# A nanobody against the helices of TnpV

## The starting design and its footprint

We begin with a nanobody of 119 residues, modelled against a mostly helical patch of the bacterial protein TnpV. Every structure and every effect on binding described here comes from prediction, with no laboratory test behind it.

Target sequence: MKLTYTNVNGYLIPNLTYKSGEQMEQLGKYGFLRRDYLKNHRNSTYQVMLLQDTIGKHLLEVDKAAREREEVILKQLEEKEPLPDKEKDQMAWVRAANQHRAITEEIILKELICV

Starting nanobody: EVQLLESGGGLVQPGGSLRLSCAASGRILLIIRMAWFRQAPGKERELVSEIRILRGINYADSVKGRFTISRDNSKNTLYLQMNSLKPEDTAVYYCNAFLAAGGILGDYWGQGTLVTVSS

Residues are numbered sequentially along each chain, not by an antibody scheme.

In CDR1, Leu29 rests against target Lys110 and Glu111, Leu30 against target Glu106 and Ile107, and Ile32 against target Ile103. Binder Arg33 lies near a like charge, target Lys80. In CDR2, Arg52 forms a salt bridge with target Glu81, Ile53 meets target Ile103, and Leu54 and Arg55 lean on target Gln99.

In CDR3, Phe98 covers target Leu77 and Lys80, Ala100 meets target Ile107, and Leu105 lies against target Gln76 and Leu77. The backbone of binder Gly103 hydrogen-bonds to target Arg69, while binder Asp107 pairs with target Lys80.

Each variant is built on the best design so far, the template, and compared with it.

## Around target Lys80 and Glu81

We first make Arg52→Tyr + Phe98→Ile, and the modelled interface deteriorates sharply. The nanobody can no longer be placed reliably. The template's bridge to target Glu81 needs a positive charge, and isoleucine offers less surface than a ring to target Leu77 and Lys80. Either could matter.

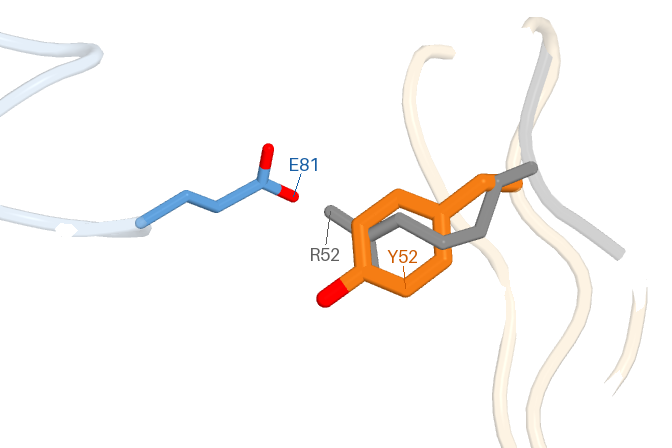
Arg52→Tyr beside target Glu81, with the old side chain in gray, the new one in orange and target residues in blue. Throughout, dashed lines are the polar contacts of just the one model drawn; only those that persist from model to model count as bonds in the text.

With Leu29→Tyr + Arg33→Thr, the modelled interface also deteriorates badly, leaving the binding position uncertain. Threonine removes a possible repulsion from target Lys80, but any benefit is hidden. Tyrosine may be awkward where leucine met target Lys110 and Glu111.

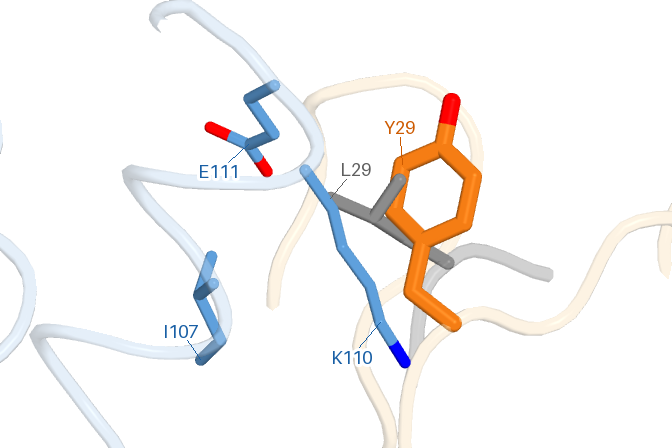
Leu29→Tyr with target Ile107, Lys110 and Glu111.

Next comes Leu54→Asn + Phe98→Tyr. The modelled interface improves, and this becomes the template. Asn54 only grazes target Gln99, and binder Arg55 stops packing there too. Tyr98 keeps a ring against target Lys80, though not Leu77, while binder Leu105 gains a backbone hydrogen bond to target Gln76. Perhaps that bond outweighs the lost packing, but neither substitution can be credited separately.

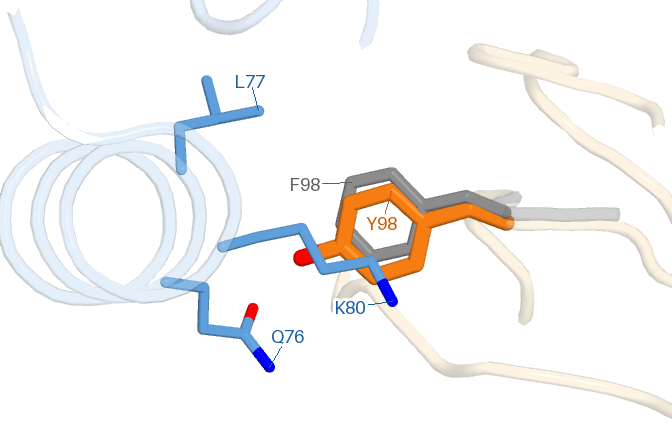
Phe98→Tyr with target Gln76, Leu77 and Lys80.

## The hydrophobic stretch and its charged rim

Asn54→Thr + Gly103→Asp + Leu105→Ser makes the modelled interface deteriorate severely, with no dependable placement. In the template, binder Leu105 reaches target Ile73, Gln76, Leu77 and Ile107, a largely nonpolar surface that serine would cover poorly. Aspartate also restricts the backbone where glycine bonded to target Arg69. Position 54 had little contact to lose.

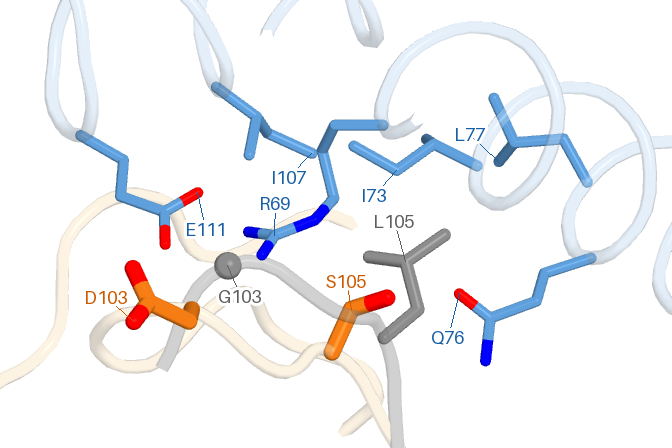
Leu105→Ser + Gly103→Asp, laid onto the template's pose, with target Arg69, Ile73, Gln76 and Leu77.

For Leu30→His + Ile32→Tyr + Gly103→Pro, the deterioration of the modelled interface is again large, and no convincing arrangement emerges. The aliphatic side chains that met target Ile103 and Ile107 give way to more polar rings. Proline, meanwhile, stiffens the loop beside target Arg69. Any of these might disrupt the fit.

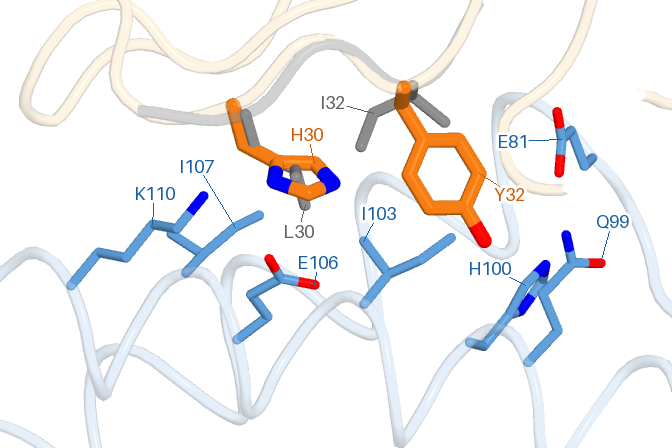
Leu30→His + Ile32→Tyr, laid onto the template's pose, with target Ile103, Glu106 and Ile107.

Now take Leu29→Glu + Gly102→Ala + Leu105→Ala. The modelled interface deteriorates greatly, and the nanobody adopts a different pose. Glu29 has no lasting contact, Ala102 sits against target Arg42, and Ala105 skims target Met49 and His58. Removing both leucines plausibly leaves too little to hold the original site.

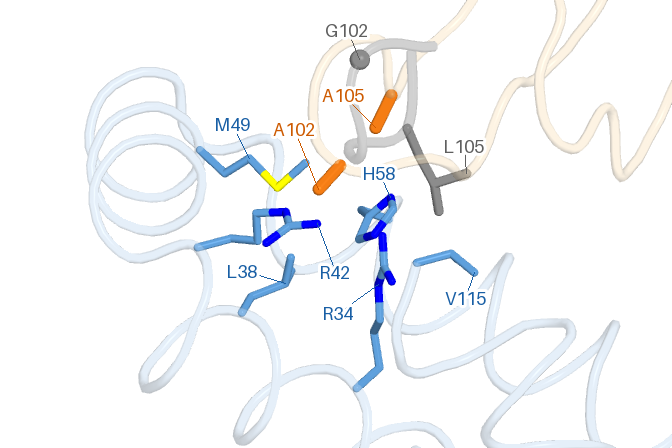
Leu105→Ala + Gly102→Ala, with the old binder laid onto the new pose near target Arg42, Met49 and His58.

Leu30→Lys + Gly103→Glu + Ile104→Glu leads to a steep deterioration of the modelled interface. Glu104 does form a salt bridge with target Arg69, and Glu103 keeps the backbone bond to it. However, Lys30 loses target Glu106 and Ile107, binder Leu29 shifts off target Lys110 and Glu111, and binder Leu105 leaves target Ile73. The new charge pair seems poor compensation, especially with Glu103 against the like-charged target Glu111.

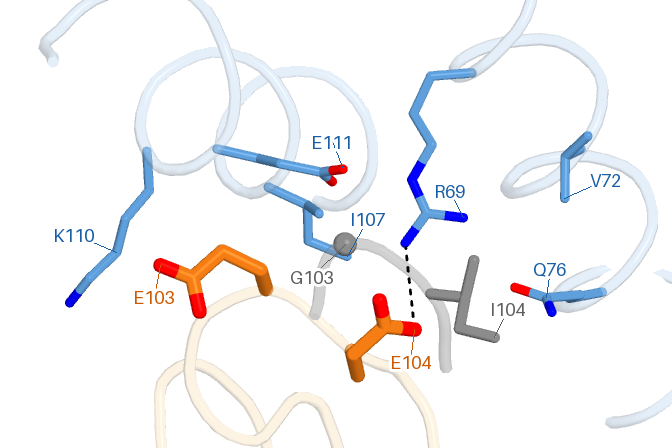
Gly103→Glu + Ile104→Glu with target Arg69, Gln76 and Glu111.

When we try Leu29→Arg + Tyr98→Trp + Leu105→Ile, the modelled interface deteriorates markedly and the placement becomes unreliable. Arginine would put a positive charge by target Lys110, and tryptophan needs more room beside target Lys80. Isoleucine retains leucine's nonpolar character, but its role cannot be separated from theirs.

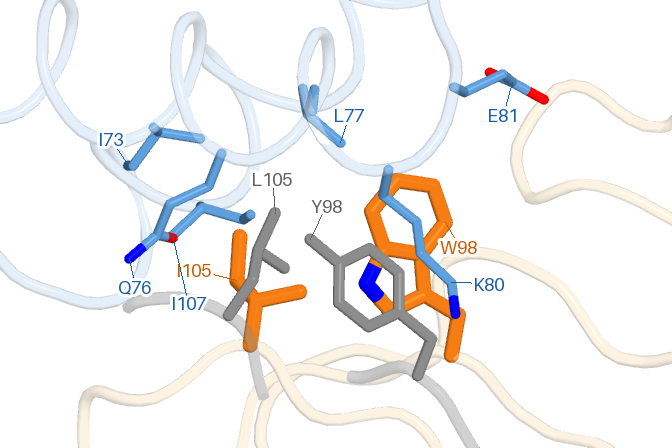
Leu105→Ile + Tyr98→Trp with target Ile73, Gln76, Leu77 and Lys80.

Gly103→Arg + Leu105→Phe also causes a large deterioration in the modelled interface, without a trustworthy pose. Arginine beside target Arg69 could be repelled, and a rigid ring may fit differently over target Ile73 and Leu77. Both explanations remain conjecture.

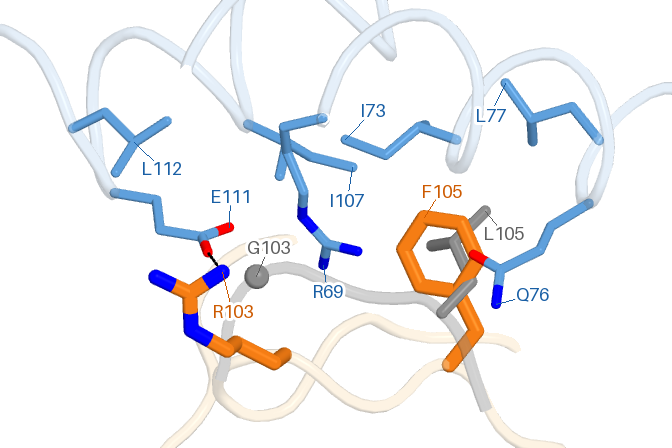
Leu105→Phe + Gly103→Arg with target Arg69, Ile73 and Leu77.

## From target Ile103 to Glu111

With Leu29→Asp + Leu30→Arg + Ile104→Gln, the modelled interface deteriorates heavily. The charges look complementary, since Asp29 lies against target Lys110 and Arg30 bridges to target Glu106. Binder Ile32 and Arg52 even add contacts around target Glu81, while Gln104 stays marginal. Yet position 30 loses target Ile107, and binder Leu105 loses both target Ile73 and its bond to target Gln76. Again, a salt bridge appears not to replace nonpolar packing.

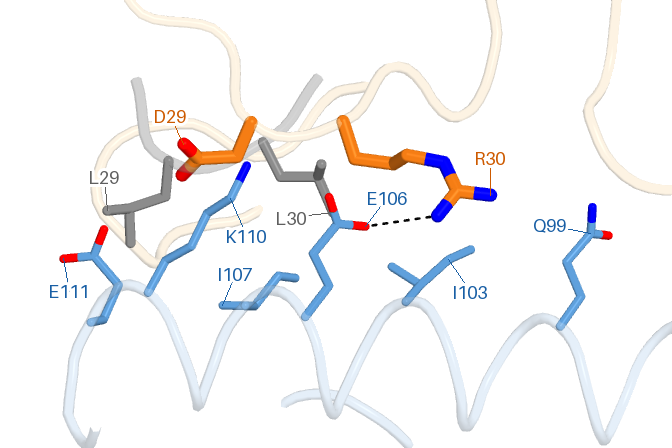
Leu30→Arg + Leu29→Asp with target Glu106, Ile107 and Lys110.

Next is Leu29→Phe + Ile53→Thr, and the modelled interface deteriorates drastically. No pose is convincing. Ile53 only brushed target Gln99 and Ile103, so suspicion falls on the ring beside target Lys110 and Glu111, although threonine could also alter CDR2.

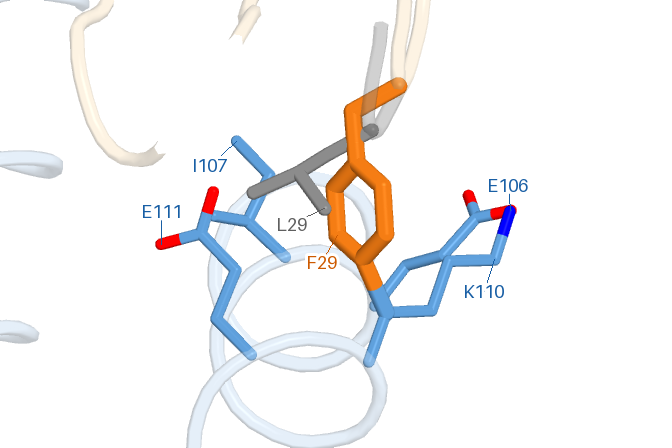
Leu29→Phe with target Ile107, Lys110 and Glu111.

Under Leu29→Tyr + Leu105→Asp, the modelled interface suffers another major deterioration, and the nanobody's position is unresolved. Tyrosine at 29 has now accompanied this result with different partners. Aspartate would also bring a charge against target Ile73 and Leu77, where shedding its water is likely to be costly.

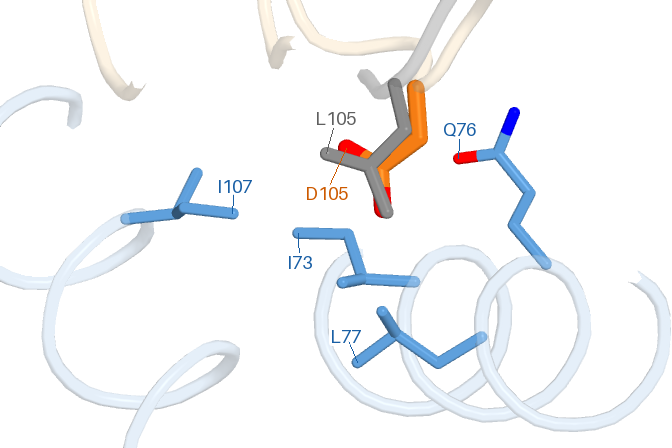
Leu105→Asp, laid onto the template's pose, with target Ile73, Gln76, Leu77 and Ile107.

Then we make Ile53→Tyr + Ala100→Tyr. The modelled interface improves, and both substitutions pass into the template. Tyr53 turns a glancing contact into packing against target Ile103 and Glu106, with a hydrogen bond to the latter. Where alanine met only target Ile107, Tyr100 also reaches target Ile73 and Glu111, and hydrogen-bonds to target Arg69 and Glu111.

Tyrosine seems suited to both places, with a ring for the nonpolar surface and a hydroxyl for its charged rim. The pair comes out ahead even though binder Leu29 and Leu105 lose their backbone bonds to the target.

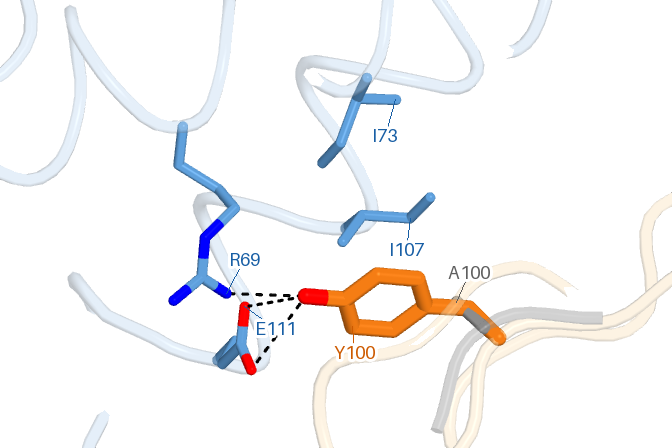
Ala100→Tyr with target Arg69, Ile73, Ile107 and Glu111.

## CDR3 and the neighbouring loops

Arg52→Tyr + Leu105→Phe makes the modelled interface deteriorate. Phe105 keeps leucine's partners and extends to target Ile103 and Ile107, while Tyr52 gives up the bridge to target Glu81 and scarcely reaches target Gln99. Elsewhere, binder Tyr53 loses its bond to target Glu106, and binder Tyr100 its bond to target Glu111. The extra bulk may be nudging these tyrosines out of position.

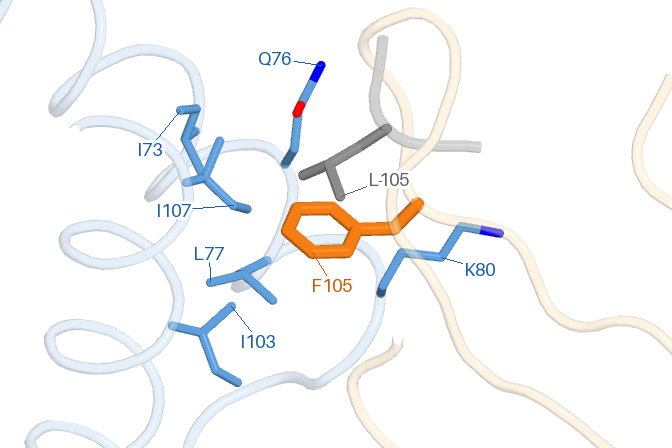
Leu105→Phe with target Ile73, Leu77, Ile103 and Ile107.

With Tyr98→Ser + Gly103→Met, the modelled interface deteriorates substantially. Ser98 replaces ring packing against target Lys80 with a hydrogen bond, and Met103 both packs and bonds with target Arg69. Binder Tyr100, however, loses target Arg69 and Ile73 and bonds to target Gln76 instead. Losing the ring, disturbing Tyr100, or both could explain the result.

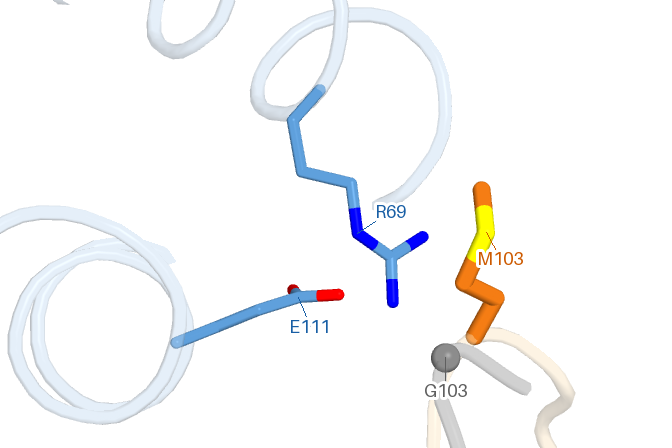
Gly103→Met with target Arg69 and Glu111.

Consider Leu29→Ile + Leu30→Trp, for which the modelled interface deteriorates sharply. Ile29 keeps target Ile107 and Lys110 but loses Glu111. Trp30 retains leucine's partners and adds target Lys110, while binder Tyr53 loses its bond to target Glu106. These modest changes do not fully explain so large a decline.

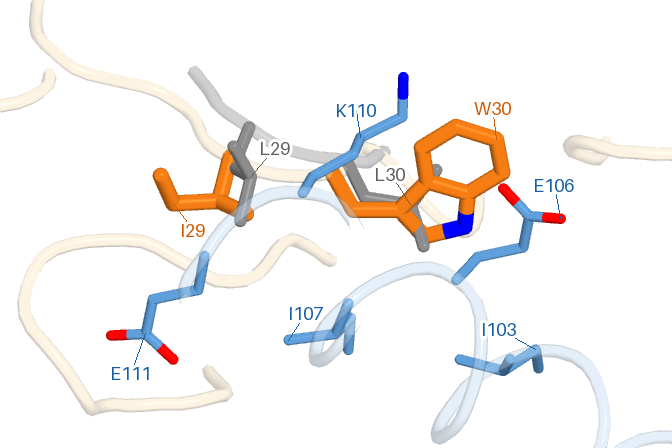
Leu30→Trp + Leu29→Ile with target Glu106, Ile107, Lys110 and Glu111.

With Arg52→Asp + Ile104→Ser + Leu105→Val, the modelled interface improves, giving a new template. Asp52 has no persistent target contact, but binder Arg33 takes over the bridge to target Glu81 and no longer sits close to target Lys80. Ser104 lightly touches target Gln76. Val105 gives up target Ile73, stays against target Gln76 and Leu77, and restores the backbone bond to Gln76.

Binder Tyr53 and Tyr98 also extend their packing, although binder Asp107 loses its bridge to target Lys80. Better charge placement and a more compact residue at 105 may both help, but their shares are unknown.

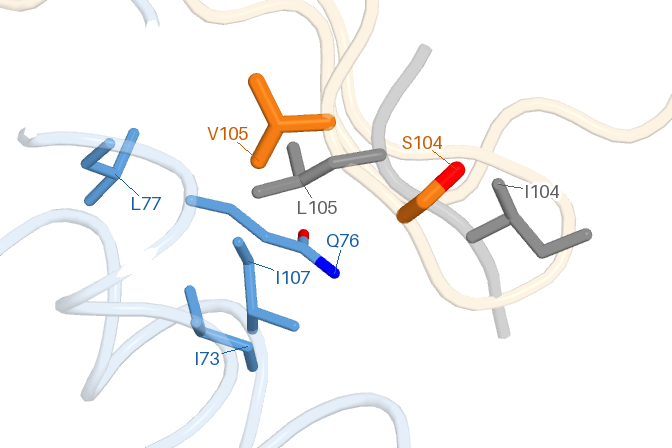
Leu105→Val + Ile104→Ser with target Ile73, Gln76 and Leu77.

## The complete interface

The best design overall carries Arg52→Asp + Ile53→Tyr + Leu54→Asn + Phe98→Tyr + Ala100→Tyr + Ile104→Ser + Leu105→Val. Its modelled interface is greatly improved over the start and is predicted with confidence.

Final nanobody: EVQLLESGGGLVQPGGSLRLSCAASGRILLIIRMAWFRQAPGKERELVSEIDYNRGINYADSVKGRFTISRDNSKNTLYLQMNSLKPEDTAVYYCNAYLYAGGSVGDYWGQGTLVTVSS

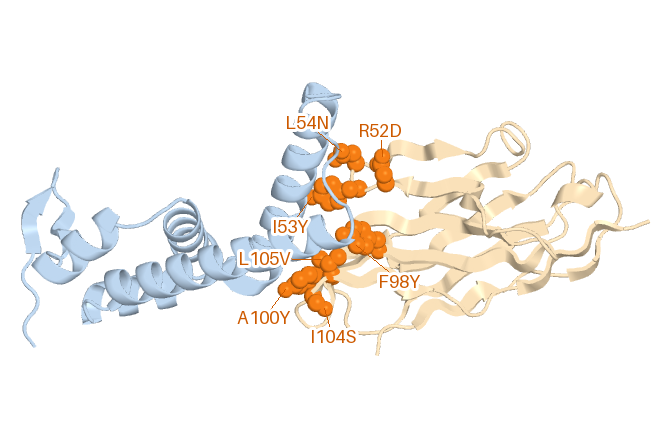
The final complex, with the target in pale blue, the binder in pale orange and the side chains that differ from the start as orange spheres.

## What TnpV asks of a binder

The predictions favor covering target Ile73, Leu77, Ile103 and Ile107 while bonding to the polar residues around them. Tyrosines at binder positions 53 and 100 do both, reaching target Glu106 on one side and Arg69 and Glu111 on the other. Position 98 does best with a tyrosine ring against target Leu77, Lys80 and Glu81.

They also favor keeping binder Leu29, Leu30 and Ile32 as an aliphatic cluster, and binder Gly103 with its backbone toward target Arg69. Every variant that changes one of these fares much worse, though always alongside other substitutions. At binder position 105, leucine or valine serves beside target Gln76 and Leu77, whereas variants with polar, tiny or aromatic residues lose ground, as does the one with isoleucine.

Target Glu81 has a positive partner in every template, but binder Arg33 can fill that role in place of Arg52. Above all, the predictions argue against trading nonpolar packing for a salt bridge, or adding bulk that costs the tyrosines their hydrogen bonds.